Substitutions in a nanobody against a Digenea glutaredoxin domain-containing protein

The target was a glutaredoxin domain-containing protein from Digenea, possibly a single domain of it.

Target sequence: MRTADFIEAKLKQRPVLLISKEGCPVCKAIEGILSNYKLNSKRPDNYEVLYIESRKDCGVIETYLWHKLIYRNRQVPHLFVDGSHVGGAKEIQLLHDSGNLGPILQNAGKKYVPLLKPALKGSCY

Starting nanobody, numbered sequentially along the chain: QLQLVESGGGLVQAGGSMRLSCAASRNILNYEMGWHRQAPGKQRELVAKINAIIIDYADSVKGRFTISRDNTKNTVYLQMNSLKVEDTAVYYCAASRIAYSKKYWGQGTQVTVSS

Predicted complex (target, then binder):
Amino acid sequence: MRTADFIEAKLKQRPVLLISKEGCPVCKAIEGILSNYKLNSKRPDNYEVLYIESRKDCGVIETYLWHKLIYRNRQVPHLFVDGSHVGGAKEIQLLHDSGNLGPILQNAGKKYVPLLKPALKGSCY
Amino acid sequence: QLQLVESGGGLVQAGGSMRLSCAASRNILNYEMGWHRQAPGKQRELVAKINAIIIDYADSVKGRFTISRDNTKNTVYLQMNSLKVEDTAVYYCAASRIAYSKKYWGQGTQVTVSS
């Protein structure tokens, strides 16, 4: 199985996916932020943390991220919702601090997605 | 299943401005949206793309073009300022999600910049 197929299958399977490393303090801080949203309380398979550092294909996953992400950033962590990239550590922190992360996460997996507050000044998200 | 319809193109003088719109047939909140363009005899090229909060532009349009979205109208916009003759192309709206290979395209709208 190609690494891209594996990652894309995970993105389809999990409404919320975090690509992370256990030995990464920034990643652990972001996992802590995400834990505040109780993402598996209603659906136990709603949220997964995929740890990549011990995988044989870790470097291939990082290359995938470099080429696929909107801003060419392979440095974990990276958050995905409903098969789309939301952001890395900086973007997750900004969304959390602005009160916009909750609505994004709580509407994951839903057929109908309601309006969200702007995440940043000048954004129409 | 997702349909995209561009509008707002036309003829404009160099130095002028134009706003393109892309209306989606379904909610686009969880899509990466973008604008591409294709000039005669050239390959289609990325102009701008937007997801939740990240925006990226081709170098040739930075500072002149602004992508935005209005989720209440399922619409993406491209505001084009300081237009150049080189911006003449058919502009296409695109939607994708990184998990899926399917990319949705609109039919395109012509932008012609005259000197």

All structures and effects on binding described here were a prediction model's estimates, and none was measured.

The first candidate carried I53W in the binder's CDR2, where the isoleucine had rested against target residues E91, L95 and L120. It was predicted to bind far worse than the start, which remained the running best. No reliable placement on the target emerged, so new contacts could not be read. The indole was probably too bulky for the space beside this target helix.

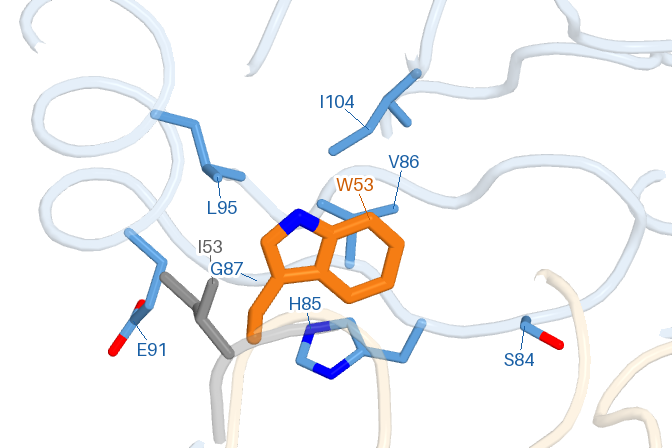
I53W is laid onto the earlier design's pose, with the old side chain in gray, the new one in orange and target residues including V86, E91 and L95 in blue. In every panel, a dashed line is a polar contact in that particular model; the description keeps to bonds found in a majority of the models.

The next candidate combined N30V in CDR1 with R97F in CDR3. Binder N30 had hydrogen-bonded to target D82 and, through its backbone, to S84, while binder R97 only grazed target D82, G83 and S84. The pair was predicted to bind much worse and was dropped. The complex was too uncertain to interpret. Both substitutions put hydrophobic groups near an acidic loop residue, a plausible penalty, but their shares could not be separated.

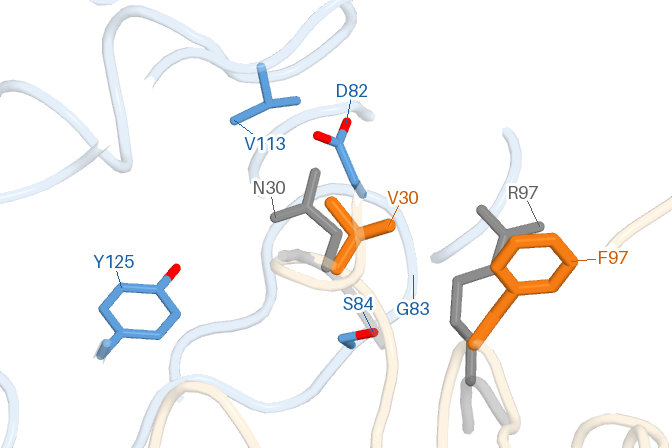
N30V and R97F are overlaid on the earlier design's pose near target D82, G83 and S84.

I53L changed only the branching of the binder side chain that lay against target E91, L95 and L120. This candidate was predicted to bind better and became the running best. The leucine kept target E91 and L95 and met L94 in place of L120. Elsewhere, binder L29 reached target I104, and binder R97 gained a hydrogen bond to the backbone of target D82. Leucine branches farther from the backbone than isoleucine, which may have let it fit more closely against the helix's leucines without adding volume.

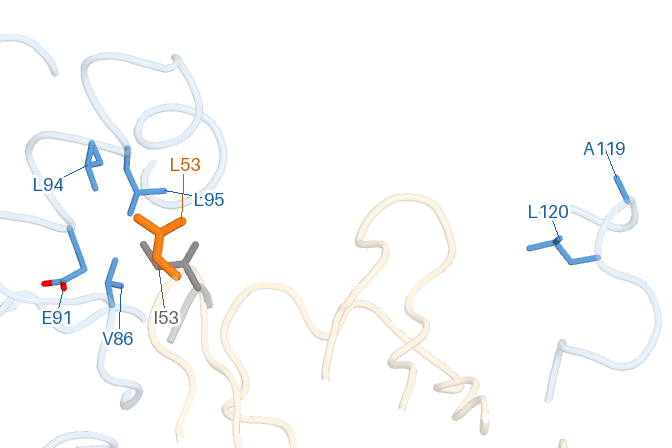
I53L is shown with target V86, E91, L94 and L95.

R97N shortened the CDR3 arginine that now bonded to the backbone of target D82 and leaned on S84. Predicted binding was far worse, and the arginine stayed. With no dependable pose, the cause could only be inferred: asparagine can also donate hydrogen bonds, but it lacks the reach and positive charge that may have suited this loop.

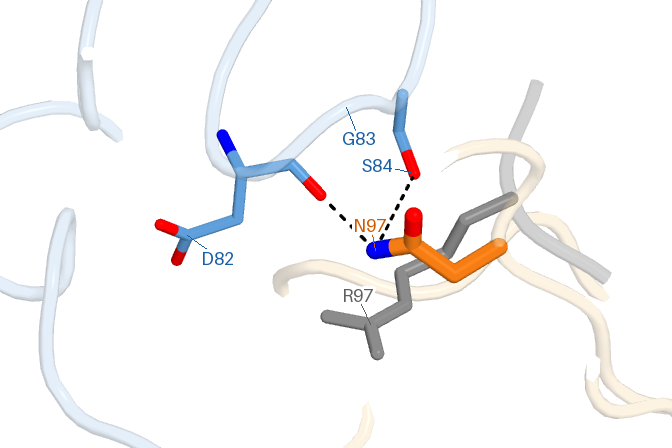
R97N appears beside target D82, G83 and S84.

Farther along CDR3, Y100M replaced a tyrosine that had lain against target K12. The candidate was predicted to bind much worse than the running best and was set aside. Its position on the target was unresolved. A flat aromatic ring can cover a lysine's hydrocarbon stem and interact with its charge, and flexible methionine was presumably a poor stand-in.

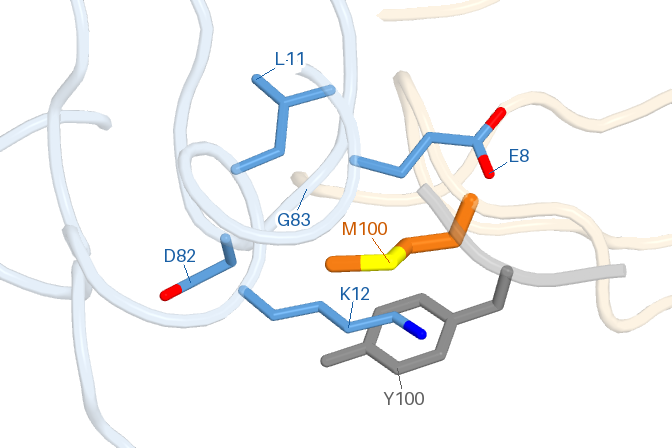
Y100M is superimposed on the earlier design's pose, with target E8, L11 and K12.

Another candidate paired R26Y in CDR1 with I50N in CDR2. Both old residues were peripheral, binder R26 brushing target Y112 and V113 and binder I50 brushing target I70. It was predicted to bind far worse, and neither substitution was kept. No trustworthy complex was obtained, and such faint contacts did not explain the loss. The isoleucine may have supported the shape of CDR2 from within, but neither change was tested alone.

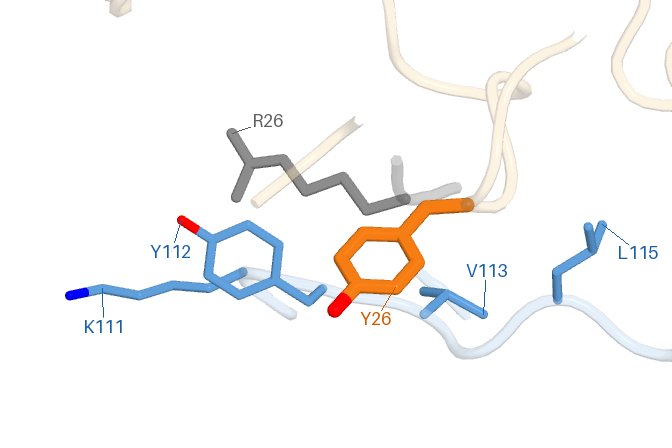
R26Y is shown near target Y112, V113 and L115.

I54T put a smaller, polar side chain at a CDR2 position that had touched target I70, Y71 and E91. This candidate was expected to bind much worse, so the isoleucine was retained. The model could not settle on a binding arrangement. Threonine keeps the branching but offers less hydrocarbon, and it likely covered the target's I70 and Y71 poorly.

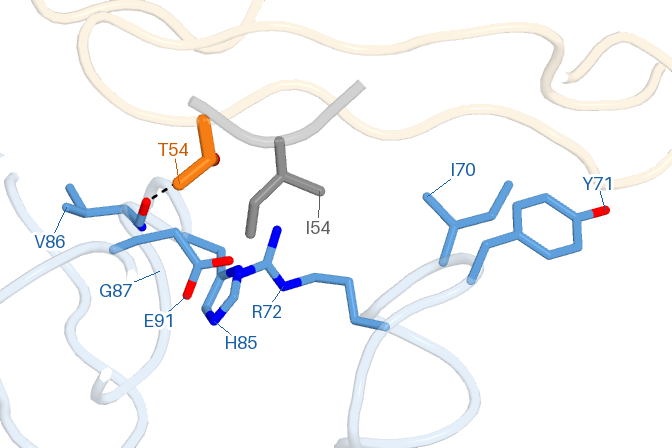
I54T is drawn with target I70, Y71 and E91.

Y31F removed the hydroxyl from a CDR1 tyrosine that had only glancing contact with target S84. The candidate was predicted to bind about as well as the running best, which stayed unchanged. Phenylalanine made the same marginal contact, suggesting that the hydroxyl contributed little.

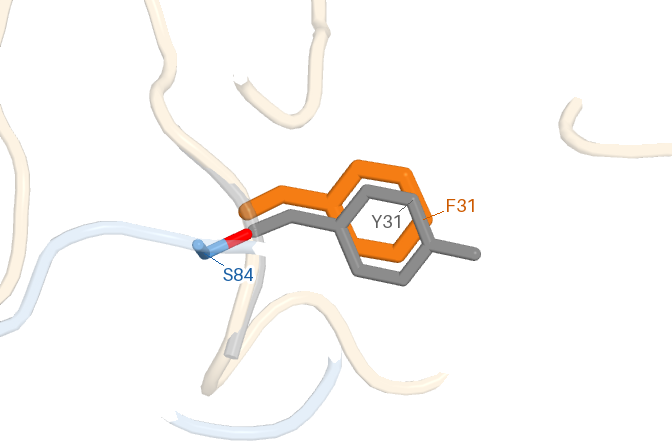
Y31F appears next to target S84.

I98F introduced a ring into CDR3, where the isoleucine had sat against target K68, F80 and S84 and shared a backbone-to-backbone hydrogen bond with G83. It was predicted to bind far worse and was not carried forward. The modelled pose was unreliable. With the loop's backbone held close to the target, there may have been too little room for a rigid, larger side chain.

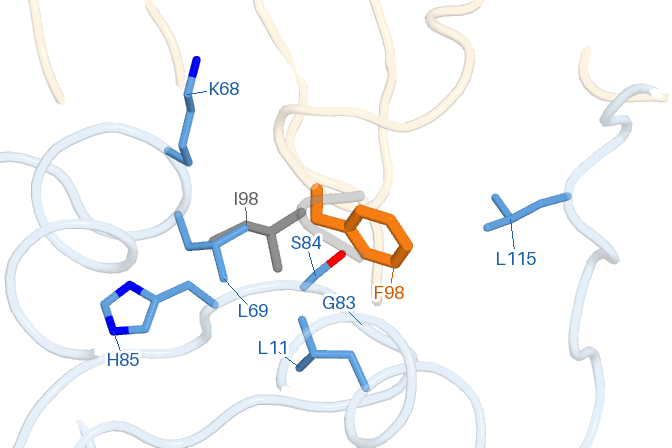
I98F is shown among target K68, L69, G83 and S84.

I54V trimmed a single carbon from the binder isoleucine that contacted target I70, Y71 and E91. Predicted binding was much worse, and the running best stood. No convincing pose was found. Because valine is still hydrophobic, polarity alone was unlikely to explain the earlier threonine result, and the position appeared to need isoleucine's full reach.

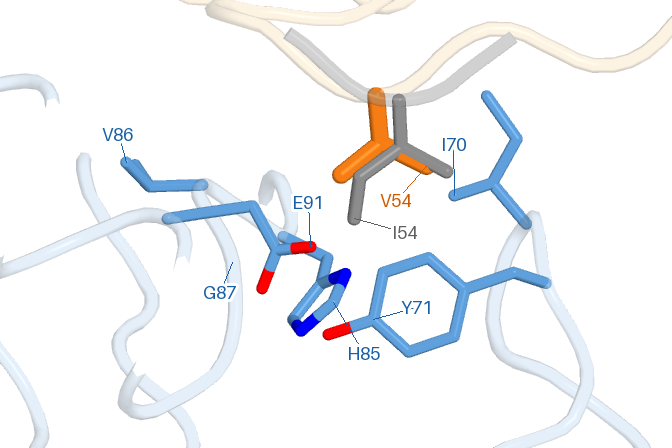
I54V is pictured with target I70, Y71, H85 and E91.

I54K offered a longer, positively charged side chain in place of the same isoleucine, next to target I70, Y71 and E91. This candidate was also predicted to bind far worse and was discarded. It gave no pose firm enough to show a salt bridge with target E91. Any such attraction was probably outweighed by placing a charge against the target's I70 and Y71 and losing the branched fit.

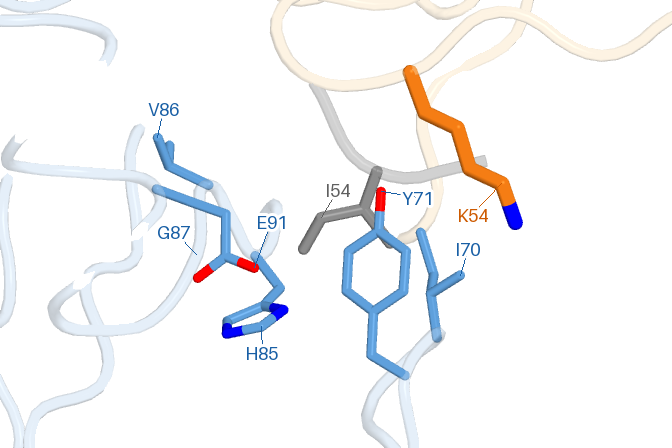
I54K is shown alongside target I70, Y71 and E91.

I98L swapped the CDR3 isoleucine for its isomer, at the position touching target K68, F80 and S84 and bonded to the G83 backbone. The candidate was predicted to bind better and became the running best, now carrying I53L and I98L. Leucine preserved the backbone bond and lay against target Y64 and K68, giving up the contacts with F80 and S84. In CDR1, binder N27 gained a hydrogen bond to target N107, and binder N30 met target V81. Leucine's shape seemed to suit the helix bearing Y64 and K68 while avoiding the bulk of phenylalanine.

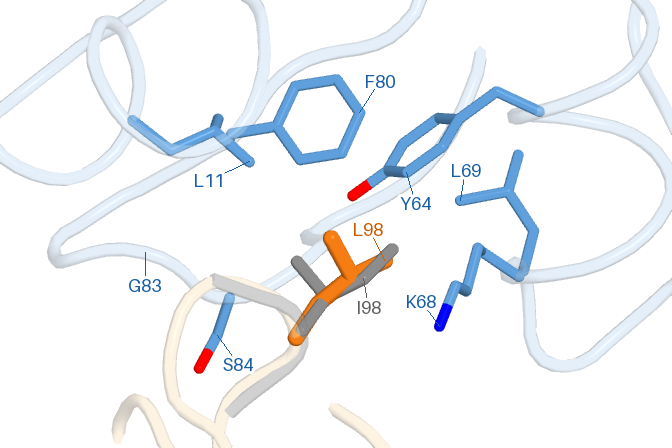
I98L is drawn with target Y64, K68, F80 and G83.

I54Y and Y100F were then tried together. Binder I54 had contacted target I70, Y71 and E91, and binder Y100 had contacted target K12. The combination was predicted to bind much worse and was left behind. Its contacts could not be assigned with confidence. Given how poorly binder position 54 had tolerated change, the tyrosine there was the likelier cause, although loss of the hydroxyl at position 100 could also have mattered.

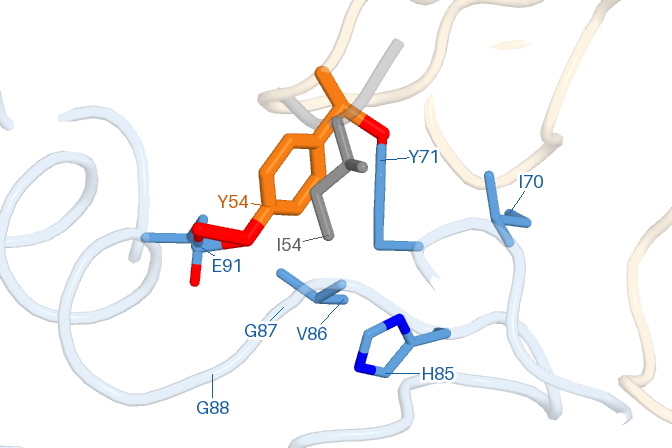
I54Y appears with target I70, Y71, G87 and E91.

The next candidate made two CDR1 substitutions, R26F and Y31W. In the running best, binder R26 rested on target Y112, while binder Y31 just skimmed target S84. It was predicted to bind better, and both substitutions entered the running best. Binder W31 now lay against target Y112, and binder F26 made only light contact with target V113 and L115. The hydrogen bond from binder R97 to the target D82 backbone was lost, so that bond alone probably did not explain the arginine's value. The larger ring reaching Y112 was a plausible source of the gain, but no candidate isolated either substitution.

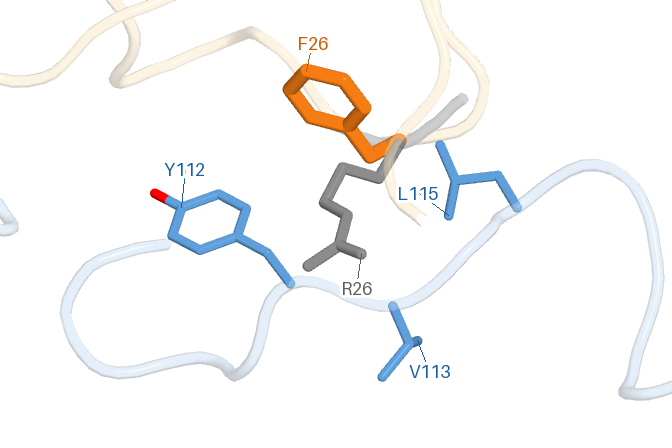
R26F is shown with target Y112, V113 and L115.

L29I altered the branching of a CDR1 leucine that had contacted target I104 and N107. This candidate was predicted to bind better and took over as the running best. The isoleucine held both contacts and added target P103. Binder framework residue L2 also met target V113, and binder R97 recovered its bond to the target D82 backbone. Branching nearer the backbone may have seated CDR1 more snugly on this helix, the reverse of the preference at binder positions 53 and 98.

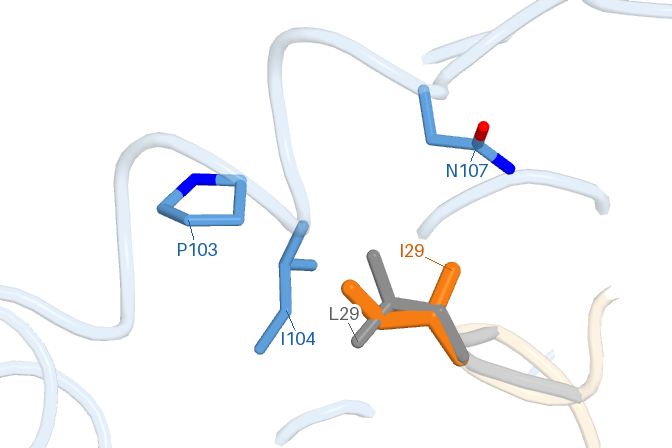
L29I is pictured beside target P103, I104 and N107.

W31Q in CDR1 was paired with D56G in CDR2. The tryptophan had lain against target Y112, and the aspartate had scarcely reached target I70. The candidate was predicted to bind far worse, and neither change was adopted. Binder Q31 still touched target Y112 and even hydrogen-bonded to it, while G56 stayed marginal. Binder F26 gained contact with target Y112, binder A52 met target V86, and binder N30 bonded to the target N107 backbone. However, N30 lost its contact with target V81 and its backbone bond to S84, and binder L2 lost target V113. The new bonds evidently did not compensate. Losing the broad indole surface or loosening CDR2 with glycine could each have been responsible.

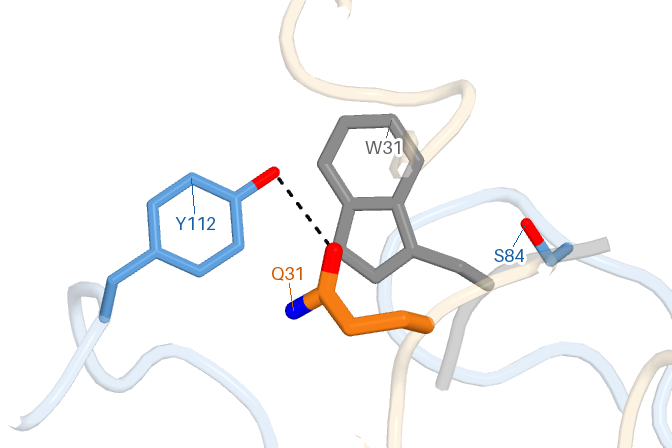
W31Q is shown with target S84 and Y112.

N51I and I54W changed two CDR2 positions at once. Binder N51 had touched target I70 and hydrogen-bonded to the H85 backbone, and binder I54 had rested against target I70, Y71 and E91. Predicted binding was much worse, leaving the running best in place. No credible complex was modelled. Isoleucine cannot make the asparagine's side-chain hydrogen bond, and tryptophan probably crowded the site, so either could have caused the loss.

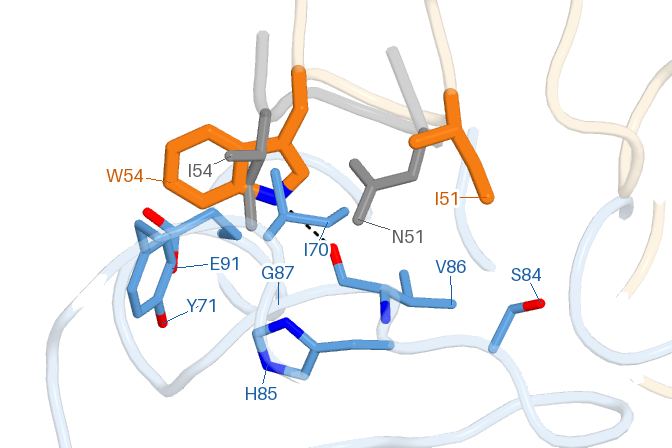
N51I and I54W are drawn with target I70, Y71, H85 and E91.

The best design overall was the candidate that added L29I, carrying R26F, L29I, Y31W, I53L and I98L in all. It was predicted to bind far better than the start, and its interface was modelled with confidence.

Final sequence: QLQLVESGGGLVQAGGSMRLSCAASFNIINWEMGWHRQAPGKQRELVAKINALIIDYADSVKGRFTISRDNTKNTVYLQMNSLKVEDTAVYYCAASRLAYSKKYWGQGTQVTVSS

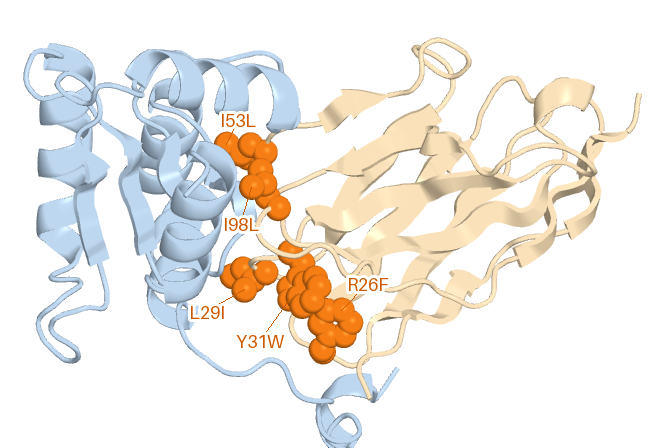
The whole final complex is shown with the target in pale blue, the binder in pale orange and the side chains that differ from the start as orange spheres.

Against this target, the predictions favored medium-sized aliphatic side chains with branching matched to each site. These were isoleucine at binder position 29 against target P103, I104 and N107, leucine at 53 against target E91, L94 and L95, isoleucine at 54 against target I70, Y71 and E91, and leucine at 98 against target Y64 and K68. Aromatic rings were favored at binder position 100, beside target K12, and apparently at 31, beside target Y112, although the evidence for tryptophan came only from paired substitutions.

The favored designs also kept hydrogen bonds along the target stretch from D82 to H85. In the best of them, binder N30 bonded to target D82 and S84, binder N51 and R97 to the backbones of target H85 and D82 respectively, and the backbones of binder L98 and A99 to target G83. The predictions argued against tryptophan at binder position 53, phenylalanine at 98, smaller or charged residues at 54, asparagine at 97 and methionine at 100. Less directly, they argued against rings at 54 and hydrophobic replacements for binder N30 or N51. At the aliphatic sites, they rewarded changes of shape at constant size.